User: The target is a thioredoxin from Bacteroidota: MDWFQGSPQELEDAVSGSPISAFYISTENCNVCNSLRPKIVEFFSEKFPDVHLTIFRSELYPRWSAQNSIFTAPVLLIFADGKEAMRFGRSISFSELEEKLDRLQELMG

The starting binder is a 68-residue minibinder: SYRETAYRIHSIMADALIDVLEDLLRRGNRAYFYRNAGYHRRFLESKREENLDALERLSRFILRHFLN

Where do they meet?

Expert: The binder's first helix runs past target Glu28, Pro62 and Arg63, while its second meets target Ser69 and Phe71. All structures and binding effects here are computed, not measured.

User: Binder mutations T5Y, I12Y and H40F together: good idea or bad?

Expert: Bad; predicted binding drops. Thr5 hydrogen-bonds to target Asn29, Ile12 rests against target Pro62, and His40 against target Phe71. The candidate has no reliable pose. Bulkier rings may crowd the interface, but no single mutation can be blamed.

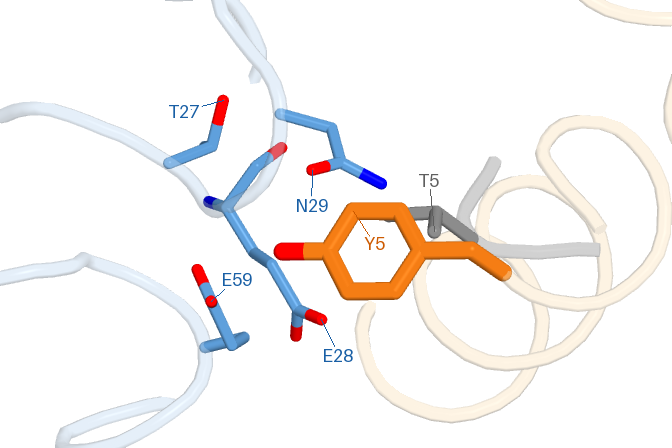
T5Y overlaid on the earlier pose near target Glu28 and Asn29, with the old side chain gray, the new orange and target residues blue. Throughout, dashed lines are the polar contacts of just the one model drawn; the discussion ignores those that don't recur across predictions.

User: With S1L and T5I, would the binder hold on more firmly?

Expert: No, less firmly, the prediction says, and its placement is uncertain. Ser1, in a loop, only grazes target Asn29. Isoleucine lacks Thr5's hydroxyl for bonding to that residue, which may contribute.

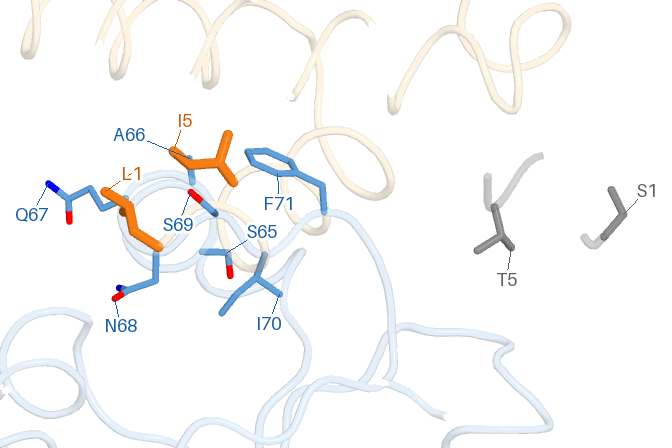
S1L and T5I overlaid on the earlier pose, with target Ser65 through Phe71 drawn.

User: Is binding diminished with D19E, L24V and H40F?

Expert: No, it is predicted to improve, making this the running best. In the first helix, the longer Glu19 forms a salt bridge with target Arg63, which Asp19 only brushed; position 24 makes no lasting contact either way. Phe40 keeps His40's contact with target Phe71, plausibly a better nonpolar match. Binder Tyr39 gains target Ser69, while binder Phe43 loses target Thr72. The credit can't be divided.

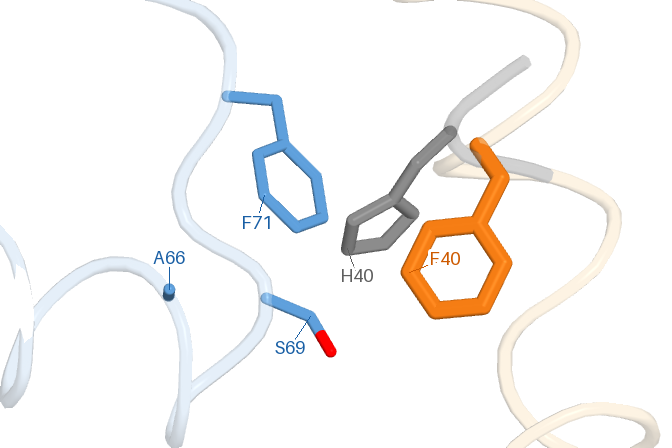
H40F beside target Ala66, Ser69 and Phe71.

User: What would you expect from T5Y, R8E and I9L?

Expert: Probably much weaker binding, with no dependable pose. In the running best, Thr5 touches target Glu28, Arg8 forms a salt bridge with it, and Ile9 meets target Glu59. Glu8 could repel Glu28, though the other mutations may contribute.

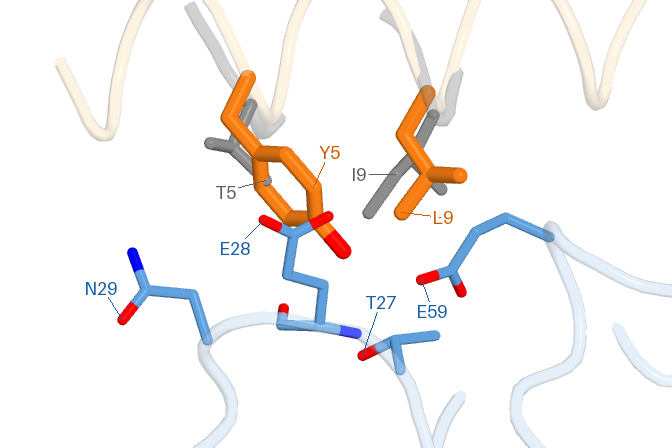
T5Y and I9L overlaid on the earlier pose near target Thr27, Glu28, Asn29 and Glu59.

User: D23Y: good or bad for binding?

Expert: Bad; predicted binding falls steeply and the pose is unresolved. Asp23, in the first helix, pairs with target Arg63, and neutral tyrosine cannot replace that salt bridge.

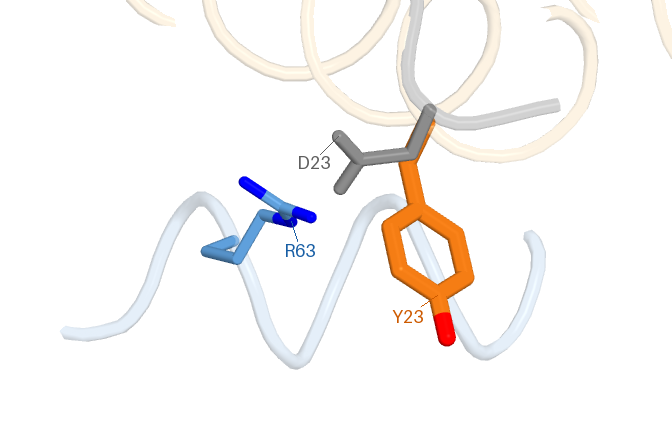
D23Y overlaid on the earlier pose beside target Arg63.

User: Would E50F give a firmer hold?

Expert: No, a looser one in the prediction. Neither residue at this second-helix position steadily touches the target. Yet binder Met13 loses target Pro62, Val20 loses target Gln67, and Asn36 loses its hydrogen bond to target Ser69, suggesting an indirect shift.

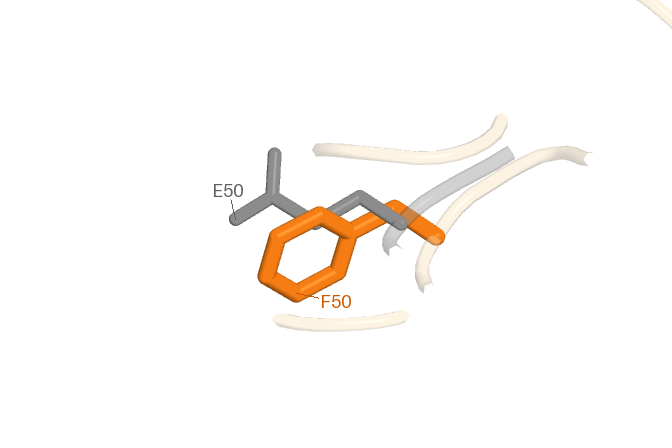
E50F, with no target residue close enough to draw.

User: Does N29D in the binder diminish binding?

Expert: No, predicted binding rises greatly, and this becomes the running best. The loop position stays out of contact, but binder Tyr32 gains a hydrogen bond to target Gln67's backbone and Tyr39 reaches target Arg87, while Glu19's salt bridge disappears. Aspartate may settle the start of the second helix.

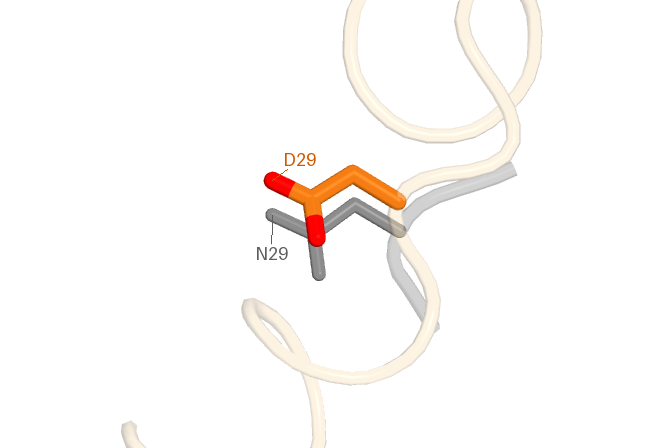
Binder N29D, with no target residue near enough to show.

User: What should Y32F do to binding?

Expert: Probably weaken it. Removing this second-helix hydroxyl removes the bond to target Gln67's backbone, and in this candidate Phe32 only skims target Ala66, Gln67 and Ser69.

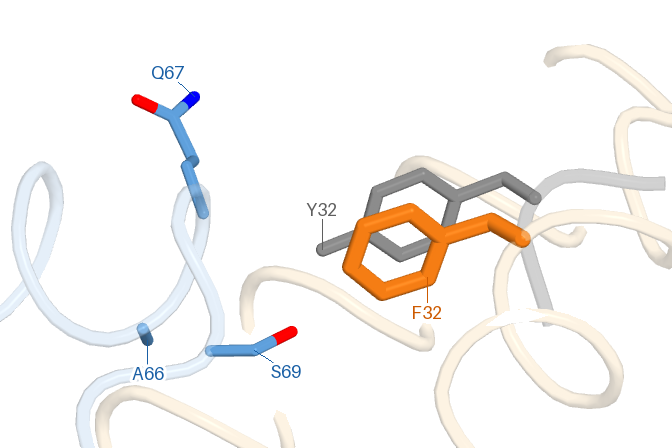
Y32F near target Ala66, Gln67 and Ser69.

User: Is I12N a good idea?

Expert: No; computed binding plunges, leaving no trustworthy pose. Ile12 lies against target Glu59 and Pro62, and polar asparagine is presumably a poor partner for proline's nonpolar ring.

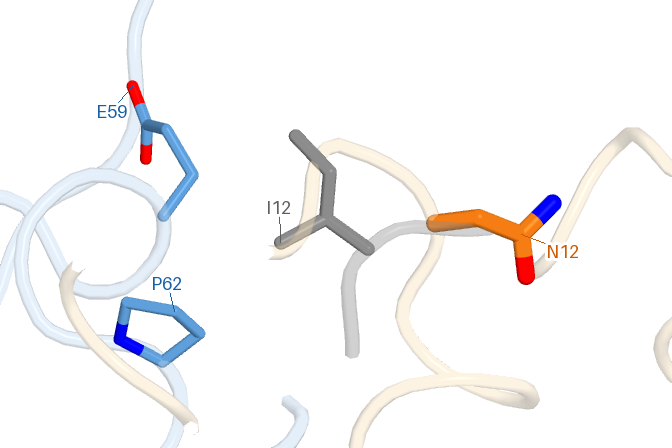
I12N overlaid on the earlier pose beside target Glu59 and Pro62.

User: Would R8E, E19D and Y32F together tighten the hold?

Expert: No, the predicted hold is far looser, with no settled pose. Arg8's salt bridge to target Glu28 and Tyr32's bond to target Gln67 both become impossible; Glu19 was only grazing target Arg63. Charge reversal is a suspect, but isn't isolated.

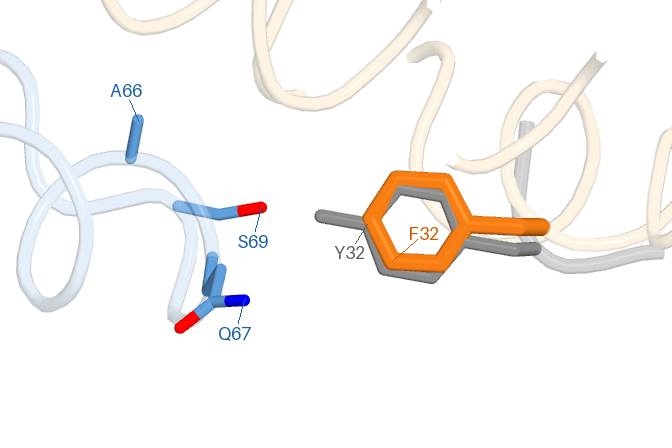
Y32F overlaid on the earlier pose near target Ala66, Gln67 and Ser69.

User: Is binding reduced with Y39L and F40Y?

Expert: Yes, sharply, in the prediction. On the second helix, Tyr39 spans target Ser69, Phe71 and Arg87, whereas the smaller Leu39 reaches only Phe71. Tyr40 still meets Phe71. The lost reach may be responsible, though the added hydroxyl could also matter.

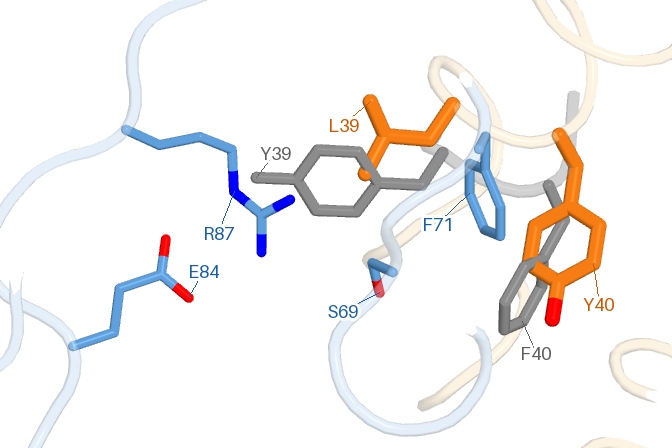
Y39L and F40Y with target Ser69, Phe71, Glu84 and Arg87.

User: What do you expect of R8H?

Expert: Probably a large loss of binding, and the pose is uncertain. Histidine is shorter and mostly neutral, so it seems unable to sustain Arg8's salt bridge with target Glu28.

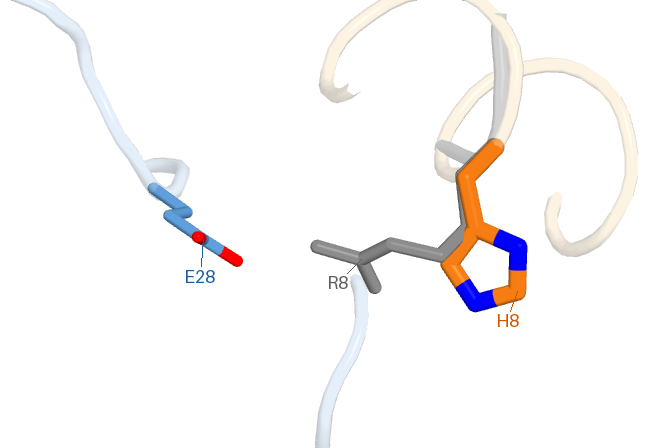
R8H overlaid on the earlier pose beside target Glu28.

User: Y32F with E50F: good idea or bad?

Expert: Good; predicted affinity rises, and both join the running best. Phe32 now rests against target Gln67 in place of the hydrogen bond, while position 50 stays out of contact. Each mutation lost ground alone, E50F in an earlier design, so context seems to matter. The contacts don't explain why.

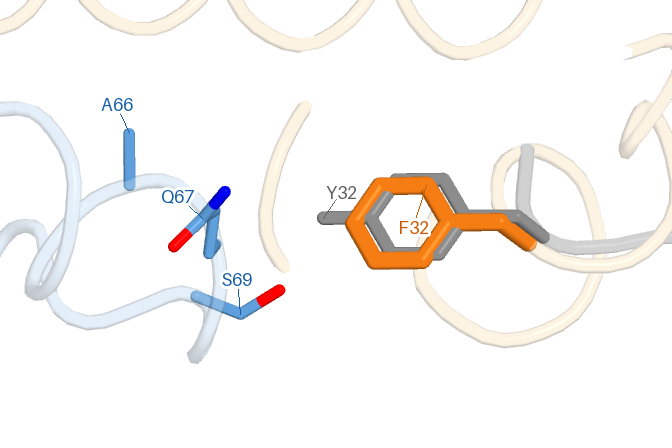
Y32F, in the candidate also carrying E50F, near target Ala66, Gln67 and Ser69.

User: Would the binder grip more firmly with N36E?

Expert: No, far less firmly as modelled, with no clear placement. Asn36, on the second helix, hydrogen-bonds to target Ser69. Glutamate is longer, charged and unable to donate a hydrogen bond, any of which could spoil the fit.

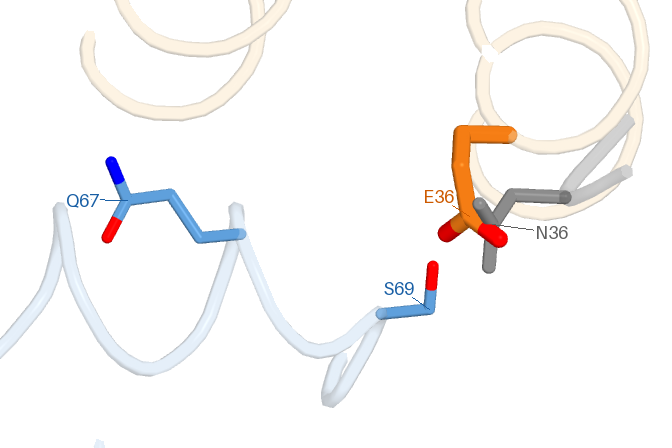
N36E overlaid on the earlier pose near target Gln67 and Ser69.

User: Is binding diminished by K47L?

Expert: No, it is predicted to strengthen, so this is the running best. Lys47 just brushes target Phe71, and Leu47 has no lasting target contact. Leucine might steady the second helix, but the contacts offer no explanation.

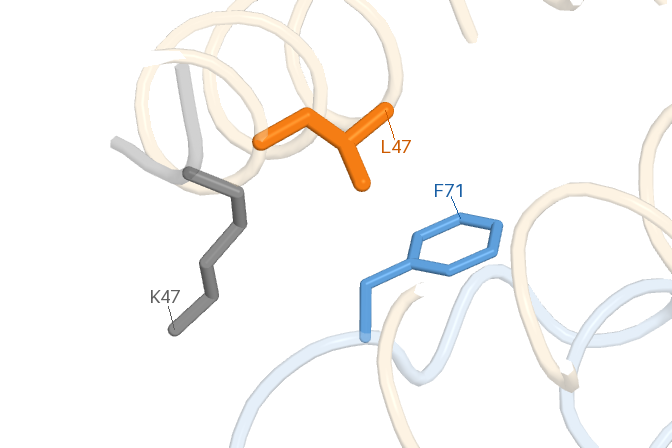
K47L near target Phe71.

User: What would F43M do to binding?

Expert: Probably weaken it greatly; no convincing pose emerges. Phe43, also on the second helix, sits against target Phe71. Methionine is nonpolar too, so the flat, rigid ring may be what counts.

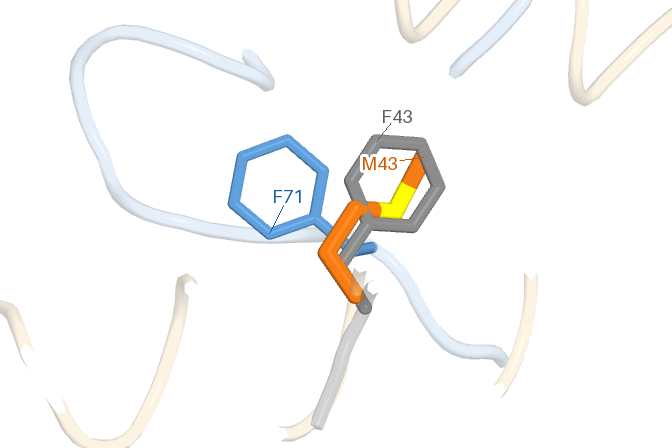
F43M overlaid on the earlier pose beside target Phe71.

User: Which design is best overall?

Expert: The one carrying D19E, L24V, N29D, Y32F, H40F, K47L and E50F. It has a confidently modelled interface and far stronger predicted binding than the start.

Its sequence is: SYRETAYRIHSIMADALIEVLEDVLRRGDRAFFYRNAGYFRRFLESLREFNLDALERLSRFILRHFLN

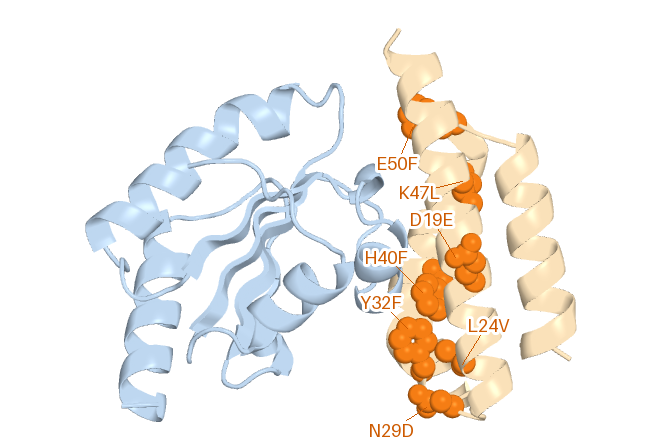
The final complex, with the target pale blue, the binder pale orange and the mutated side chains as orange spheres.

User: What does this target want from a binder?

Expert: The predictions favor a nonpolar center flanked by matched charges. Binder Ile12, Met13 and Ala16 cover target Pro62, while Met13, Leu17, Tyr39, Phe40 and Phe43 surround target Phe71. On either side, binder Arg8 pairs with target Glu28, and binder Asp23 with target Arg63. A neutral amide at binder position 36 suits target Ser69, and Tyr39 extends to target Arg87.

Away from the interface, they favor binder Asp29 and Leu47, and Phe50 when paired with Phe32. They disfavor removing either flanking charge, making position 12 polar, putting glutamate at 36, or giving up the ring at 43. Replacing Thr5 or Tyr39 also looks risky, though the evidence comes only from combined mutations.